The target is a response regulator receiver protein from Nitrospirota, or possibly one domain of it.

Target sequence: MINEALLKTLTVLYVEDNDLVKRMLTKFLRRRVGNIYDKSNGKEGLDVYVKHQDEIDVVITGIEMPIMSGKEMIERIFEIDQFQPIIITTACRDEEHTSDKVCKNVIKPINEDDLLESIIYCVEKRVSQEISSNVSLAEHV

Starting nanobody, numbered sequentially along the chain: EVQLVESGGGLVQAGESLRLSCAASGSTSPLFFAGWYRQPPGKQREGVAAILSDGKTHYAESVKGRFAISKANAKNTVYLQMNSLRPEDTAVYYCKVYAPRNRYWGQGTQVTVSS

The predicted pose of the binder on its target:
Amino acid sequence: MINEALLKTLTVLYVEDNDLVKRMLTKFLRRRVGNIYDKSNGKEGLDVYVKHQDEIDVVITGIEMPIMSGKEMIERIFEIDQFQPIIITTACRDEEHTSDKVCKNVIKPINEDDLLESIIYCVEKRVSQEISSNVSLAEHV
Amino acid sequence: EVQLVESGGGLVQAGESLRLSCAASGSTSPLFFAGWYRQPPGKQREGVAAILSDGKTHYAESVKGRFAISKANAKNTVYLQMNSLRPEDTAVYYCKVYAPRNRYWGQGTQVTVSS
């Protein structure tokens, strides 16, 4: 059971270099979440993240992208907020295309309902991590 | 834009109870995730309790069994019931909520527990 009302409160940053894949999934996500930024490479994704970090609830990103890879973008984002919910989308299960530091690694082809459940899970996990770790400096309002 | 107002803080003696409230205004959606955090004197802000969209709760070990978080969706309000207060619970208490397009913090409410 997908909490549609909760999804409508969330802002997603989606980074994908394949234009057709990006358009298809962005269209799906735009109908389901409250706001979405879609970008084509890690540099554009990072630029938007820095500008809107207080708004972005989840980053969804591929790994192999031109200009800046997903792995490099993720590293830069974690320097800003080590608890940022990140979901990797990948066709490959190996260590070069996944990370144990992100909330979820989603193997393509993407099941749309599973992706929505992963978004909710990662946002909830972020909250529990803030309580158990006593490290909330990334939110220094 | 959402604004949060915490209330219910004050000066109490050890062993007494307080109930903090955090009311969200400007949101038409229910509060989905909410938490309480505190900043003790001279220390960094730390997590205290959270309530998730499904009603599950999480507590810092130092308050488990003494504090209870709850929410009233009809009022867009989150509560923290603090029982058996100790001097080490002295802090500014902040609420944090997830609401449309962002995460919001309240201004803080002071809780002082004297021995």

All structures and outcomes described here are computed from models of the binding interface, and none has been measured.

## Design 1: Arg103→His

The mutation Arg103→His, in the binder's CDR3, ranks level with the starting design, which stays as the reference. Arginine hydrogen-bonds to the backbone of target Gln53 and Ile56 but lies near the like charge of target Arg126. Histidine avoids that pairing and bonds to target Asp57 instead. Elsewhere, binder Tyr98 gains packing and binder Lys96 loses its salt bridge to target Glu130, so gains and losses may cancel.

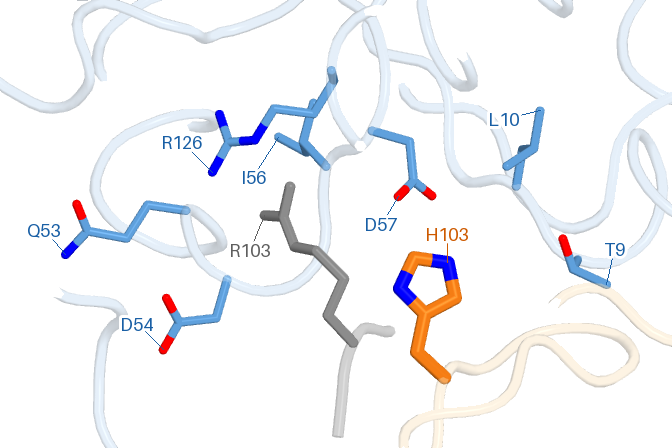
Arg103→His, with the old side chain in gray, the new one in orange and target residues, including Gln53, Ile56, Asp57 and Arg126, in blue. These views use one predicted model apiece and draw its polar contacts as dashes; the text follows the consensus of the predictions, so the two can differ.

## Design 2: Asn102→Ser

Asn102→Ser, also in CDR3, leaves predicted binding about the same and is not kept. Both side chains only graze target Asp54, so shortening this one gives up little. Nearby, binder Pro100 settles against target Thr9 as binder Arg101 loses its backbone hydrogen bond to that residue.

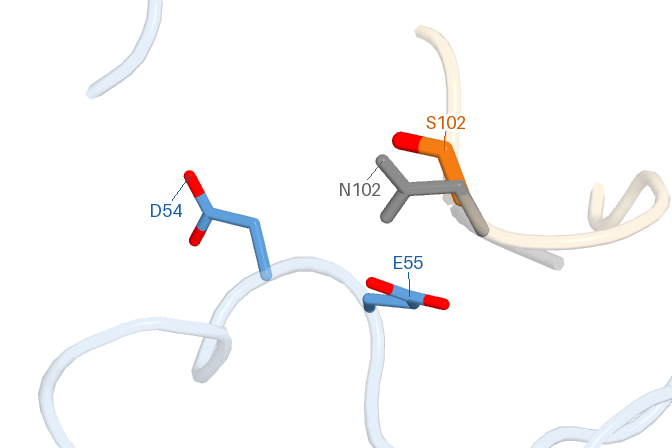
Asn102→Ser beside target Asp54 and Glu55.

## Design 3: Phe32→Tyr

With Phe32→Tyr in CDR1, the ranking holds steady and the reference stands. Phenylalanine lies against target Ala5, Leu6 and Thr9, whereas tyrosine retains only Ala5. Binder Tyr98 also leaves target Val127, but some close approaches between like charges disappear, perhaps offsetting the lost packing.

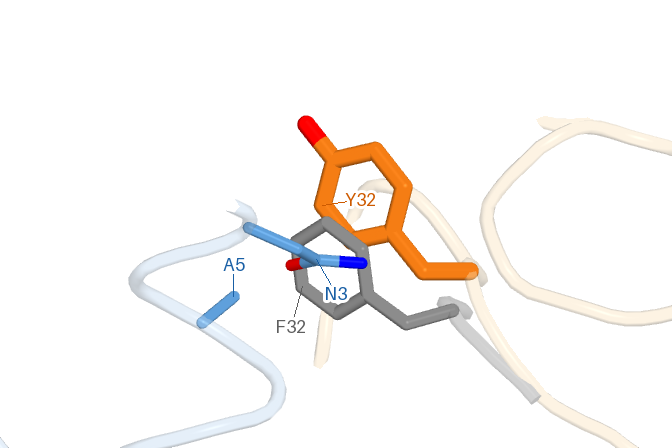
Phe32→Tyr near target Asn3 and Ala5, with the old binder laid onto the new pose.

## Design 4: Lys96→Arg

Lys96→Arg, at the base of CDR3, ranks alongside the reference and is not adopted. Arginine preserves the salt bridge to target Glu130 without lysine's close approach to target Arg126. Either long, positive side chain appears to serve.

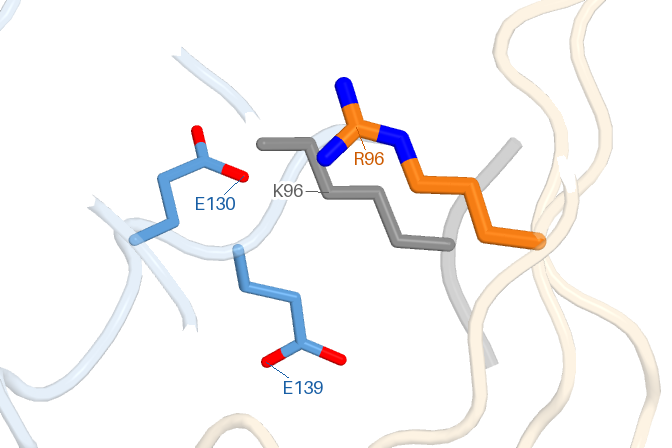
Lys96→Arg with target Glu130 and Glu139.

## Design 5: Arg103→Ala

Predicted binding is weaker with Arg103→Ala, which is discarded. Alanine makes no lasting contact, so the hydrogen bonds to the backbone of target Gln53 and Ile56 vanish, and relief from the charge of target Arg126 does not compensate. Since histidine is tolerated, the position probably needs a polar group that reaches the target, though not necessarily a full positive charge.

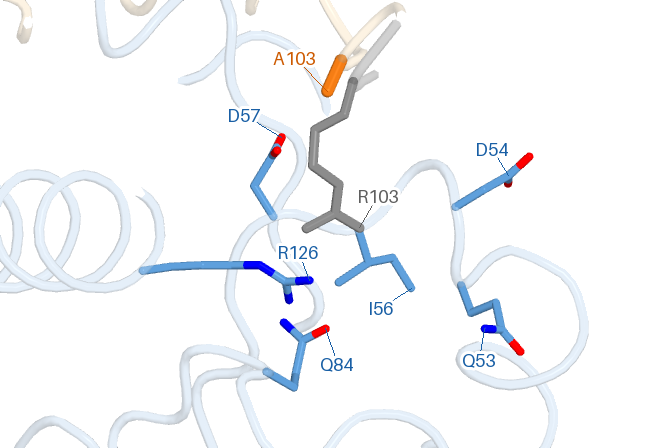
Arg103→Ala facing target Gln53, Asp54, Ile56, Asp57 and Arg126.

## Design 6: Lys96→Gly

Lys96→Gly ranks worse, leaving the reference unchanged. Glycine has no side chain to pair with target Glu130, and binder Tyr98 also loses contact with target Val127. The missing salt bridge is a plausible cost, but design 1 loses it without penalty, so glycine may also loosen the strand that supports CDR3.

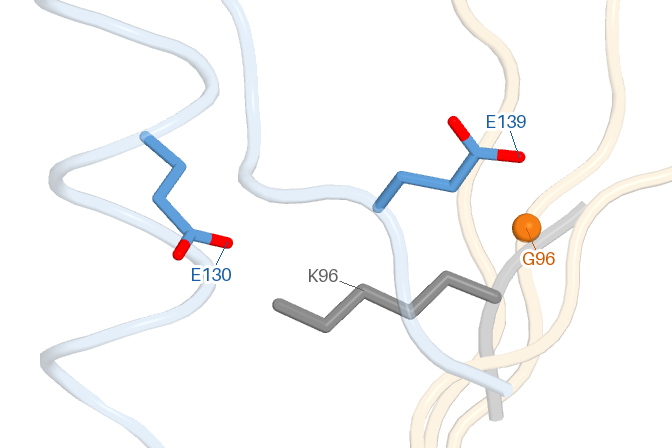
Lys96→Gly with target Glu130 and Glu139.

## Design 7: Phe33→Ile

The CDR1 mutation Phe33→Ile ranks better and becomes the reference. Isoleucine keeps phenylalanine's packing against target Leu6, Glu124 and Val127 while giving up Val123. Binder Ser53 gains a backbone hydrogen bond to target Glu124, and binder Asp54 no longer crowds that residue's negative charge. A smaller hydrophobic side chain may let the neighbouring CDR2 sit more favorably against the target helix.

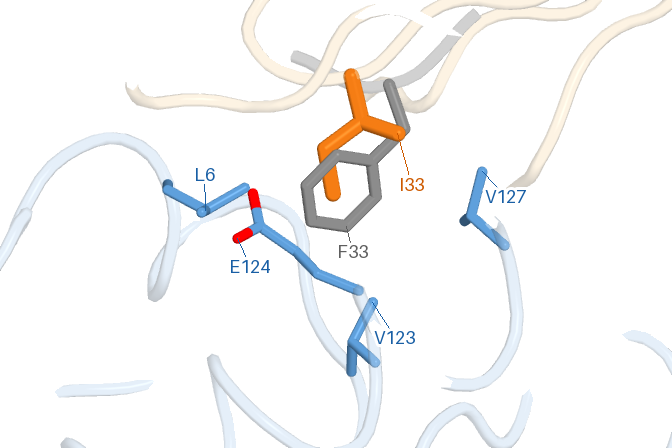
Phe33→Ile among target Leu6, Val123, Glu124 and Val127.

## Design 8: Leu52→Lys

Introducing Leu52→Lys in CDR2 weakens predicted binding, so leucine stays. Leucine rests against target Glu124 and Val127. Lysine retains the Glu124 contact, without forming a salt bridge, and trades Val127 for a hydrogen bond to target Ser128. Binder His58 gains a hydrogen bond to target Ser132, while binder Arg45 leaves target Leu137. The new polar contacts seem a poor exchange for hydrophobic packing.

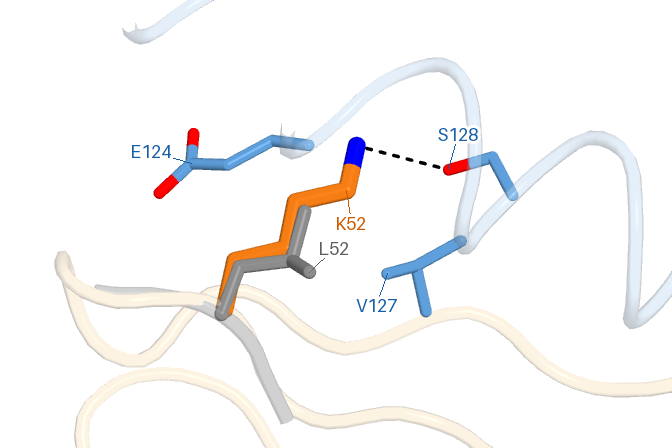
Leu52→Lys against target Glu124, Val127 and Ser128.

## Design 9: Phe32→Gln

Phe32→Gln strengthens predicted binding and joins Ile33 in the reference. In the Ile33 background, phenylalanine contacts target Asn3, Ala5 and Leu6, whereas glutamine lies along Ala5, Leu6 and Thr9. Binder Ser53 switches its hydrogen bonding from target Glu124 to Asn3, and binder Ile33 also leaves Glu124. In CDR3, Tyr98 gains target Thr9 and Arg101 forms a backbone hydrogen bond to target Asn35. A slimmer, flexible side chain may help the loops settle around the target's N-terminal helix.

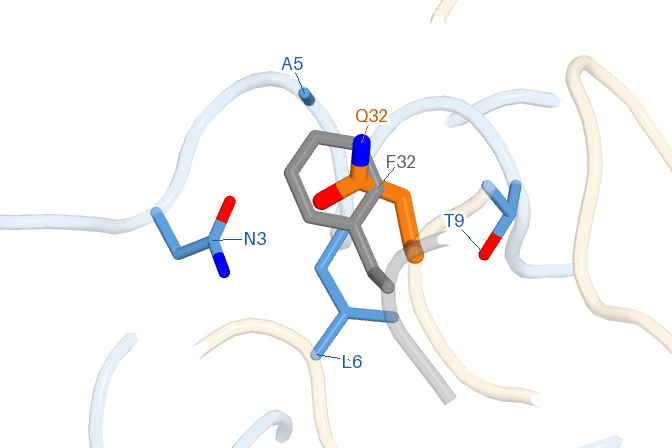
Phe32→Gln alongside target Asn3, Ala5, Leu6 and Thr9.

## Design 10: Ser53→Thr

Ser53→Thr, in CDR2, has no appreciable effect on the ranking and is set aside. Both residues carry a hydroxyl, and both hydrogen-bond to target Asn3. Threonine's extra methyl group finds no new partner.

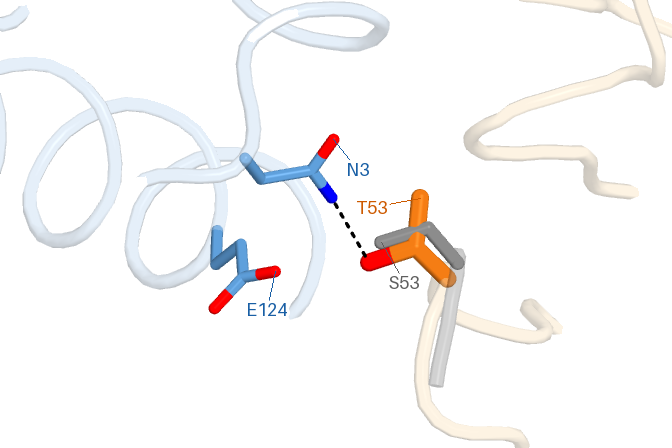
Ser53→Thr near target Asn3 and Glu124.

## Design 11: Gln32→Glu

Predicted binding is essentially unchanged by Gln32→Glu, and the reference keeps glutamine. Glutamate has nearly the same shape and covers the same target residues, Ala5, Leu6 and Thr9. This suggests that size and flexibility matter more here than charge.

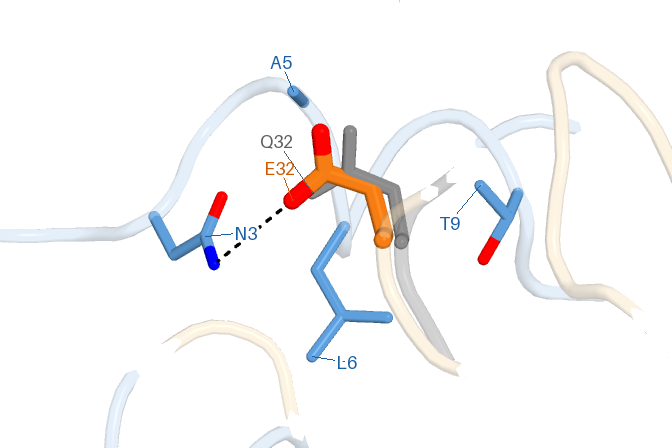
Gln32→Glu alongside target Asn3, Ala5, Leu6 and Thr9.

## Design 12: Pro100→Gly

Pro100→Gly, in CDR3, ranks better and is carried forward with Gln32 and Ile33. Proline only brushes target Lys8 and Thr9, and glycine is similarly peripheral, also skimming Ala5. The larger changes lie elsewhere: binder Arg101 and Asn102 lose backbone hydrogen bonds to target Lys8 and Thr9, respectively, while binder Ile33 and Ser53 regain their contacts with target Glu124. Removing proline's rigid ring may allow the whole binder to reseat.

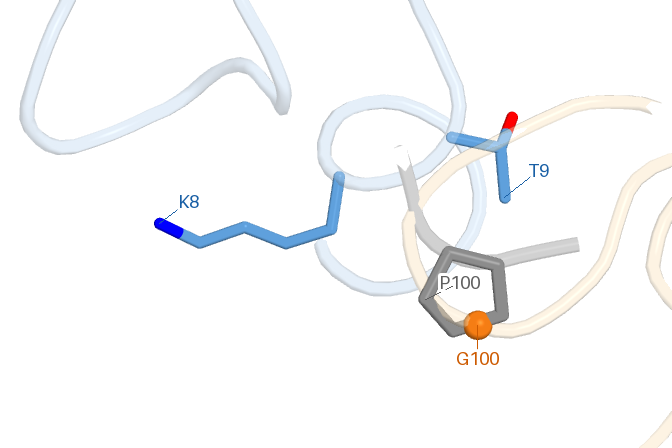
Pro100→Gly next to target Lys8 and Thr9.

## Design 13: Tyr98→Phe

The CDR3 mutation Tyr98→Phe ranks worse and is dropped. Both rings pack against target Leu6, Thr9, Leu10, Val123 and Val127, and the tyrosine hydroxyl has no identified hydrogen bond to the target, so the local contacts do not explain the result. Binder Ile33 loses its packing against target Glu124 and binder Ser53 its backbone bond to it, hinting at a small shift in pose.

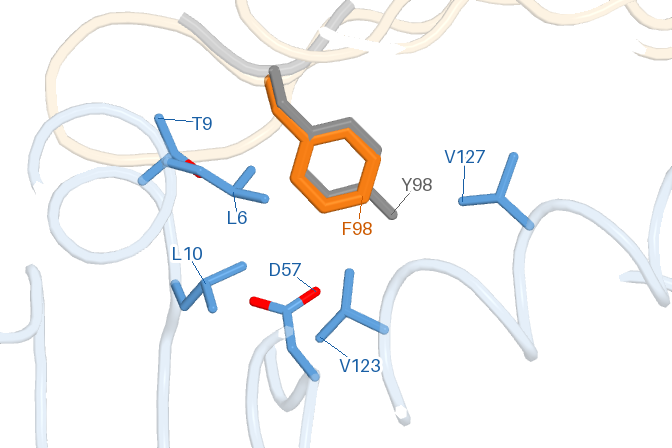
Tyr98→Phe among target Leu6, Thr9, Leu10, Asp57, Val123 and Val127.

## Design 14: Ser53→Asp

Ser53→Asp ranks on a par with the reference and is not retained. Serine's hydrogen bonds to target Glu124 give way to a bond to target Asn3, with aspartate's negative charge close to Glu124. Binder Ile33 and Leu52 also lose some packing. The new bond may compensate, but the contacts do not fully explain why these losses cost so little.

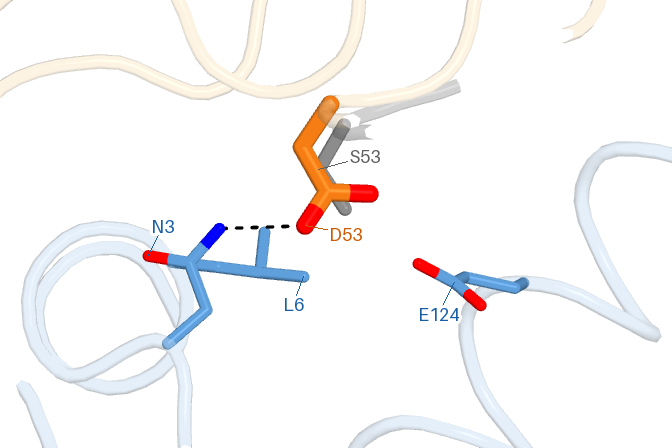
Ser53→Asp near target Asn3, Leu6 and Glu124.

## Design 15: Asn102→Pro

With Asn102→Pro, predicted binding is weaker, and asparagine remains. Its light contact with target Lys8 and Thr9 disappears. Binder Arg101 moves against target Gly34 and Asn35, and binder Ser53 loses its backbone bond to target Glu124. Because asparagine contributes so little directly, the penalty probably comes from proline constraining the CDR3 backbone.

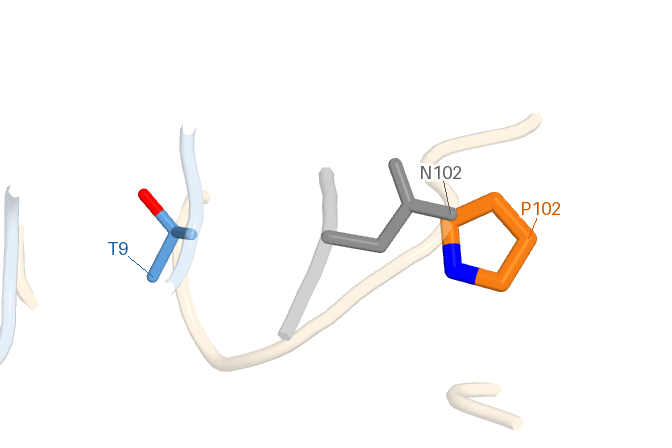
Asn102→Pro near target Thr9.

## Design 16: Asn102→Gly

Asn102→Gly neither raises nor lowers the ranking appreciably, so the reference stands. Glycine grazes target Lys8 and Thr9 as asparagine does, and binder Arg101 picks up contact with target Gly34. Taken with serine and proline, this suggests that the side chain is dispensable provided the backbone is not restricted.

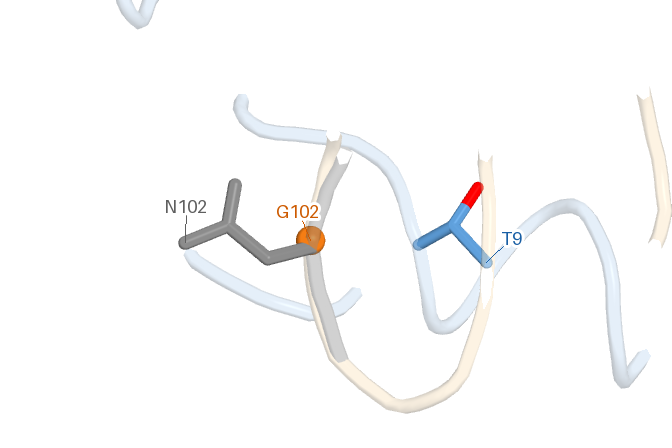
Asn102→Gly near target Thr9.

## Design 17: Ile33→Asn

Ile33→Asn ranks far worse and is rejected. Isoleucine packs against target Leu6, Glu124 and Val127, whereas asparagine only skims Leu6, Val123 and Val127. Binder Tyr98 also loses target Leu6, and hydrogen bonds from binder Gln32 to target Asn3 and from the binder's Ser53 backbone to target Glu124 disappear. The amide is similar in size to isoleucine but likely suits this hydrophobic patch poorly, unsettling the surrounding contacts.

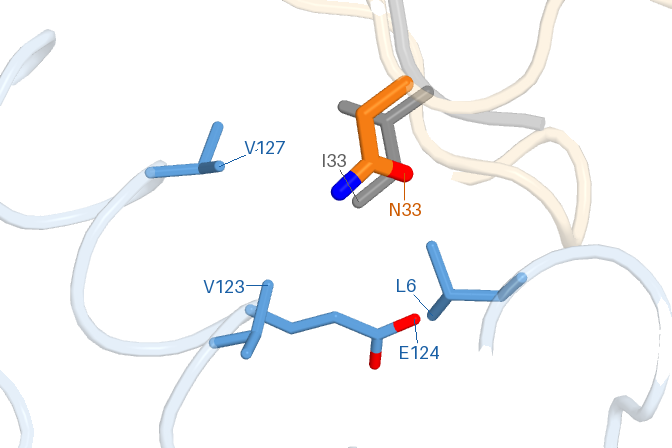
Ile33→Asn among target Leu6, Val123, Glu124 and Val127.

## Design 18: Tyr59→Asp

Predicted binding stays about level with Tyr59→Asp, at the end of CDR2, and the mutation is not kept. Both residues make only glancing contact with target Ile131, which probably explains why so large a chemical change matters so little.

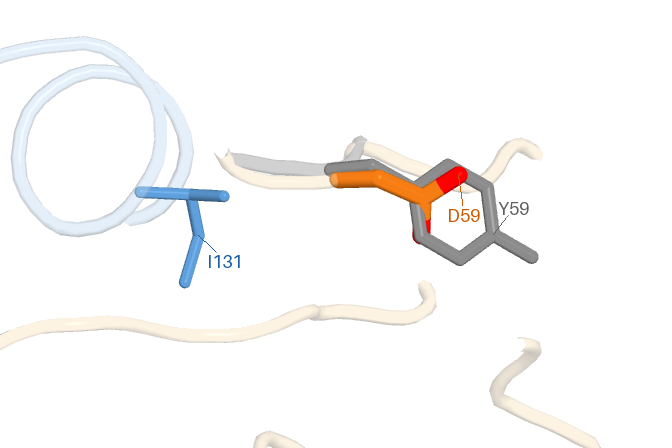
Tyr59→Asp near target Ile131.

## The resulting design and the target's preferences

The best overall is design 12, which combines Phe32→Gln, Phe33→Ile and Pro100→Gly. It ranks far better than the starting nanobody, and its interface is predicted with confidence.

Final sequence: EVQLVESGGGLVQAGESLRLSCAASGSTSPLQIAGWYRQPPGKQREGVAAILSDGKTHYAESVKGRFAISKANAKNTVYLQMNSLRPEDTAVYYCKVYAGRNRYWGQGTQVTVSS

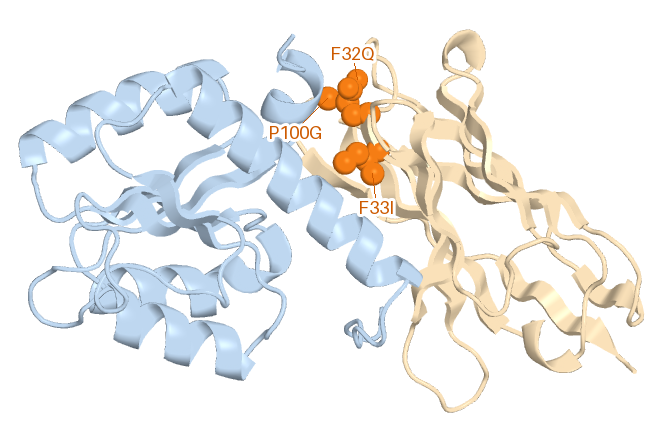
The final complex, with the target in pale blue, the binder in pale orange and the side chains that differ from the start as orange spheres.

The predictions favor a binder that covers the hydrophobic surface formed by target Leu6, Leu10, Val123 and Val127. Binder positions 33, 52 and 98 carry this part of the interface. Isoleucine suits 33 better than phenylalanine, leucine suits 52 better than lysine, and tyrosine is preferred to phenylalanine at 98. Binder Tyr37, Ala50 and His58 extend the packing to target Ile131, though they are untested by mutation.

Around this core, the models favor lysine or arginine at binder position 96, opposite target Glu130, and a hydrogen-bonding side chain such as arginine or histidine at 103, near target Asp57. Position 32 does better with glutamine, or the comparable glutamate, than with an aromatic ring, and position 100 with glycine than with proline. Positions 53 and 59 tolerate the substitutions tried, and 102 accepts small, flexible residues.

The predictions argue most strongly against a polar residue such as asparagine at binder position 33. They also disfavor lysine at 52, proline at 102 and stripping away the side chain at 96 or 103.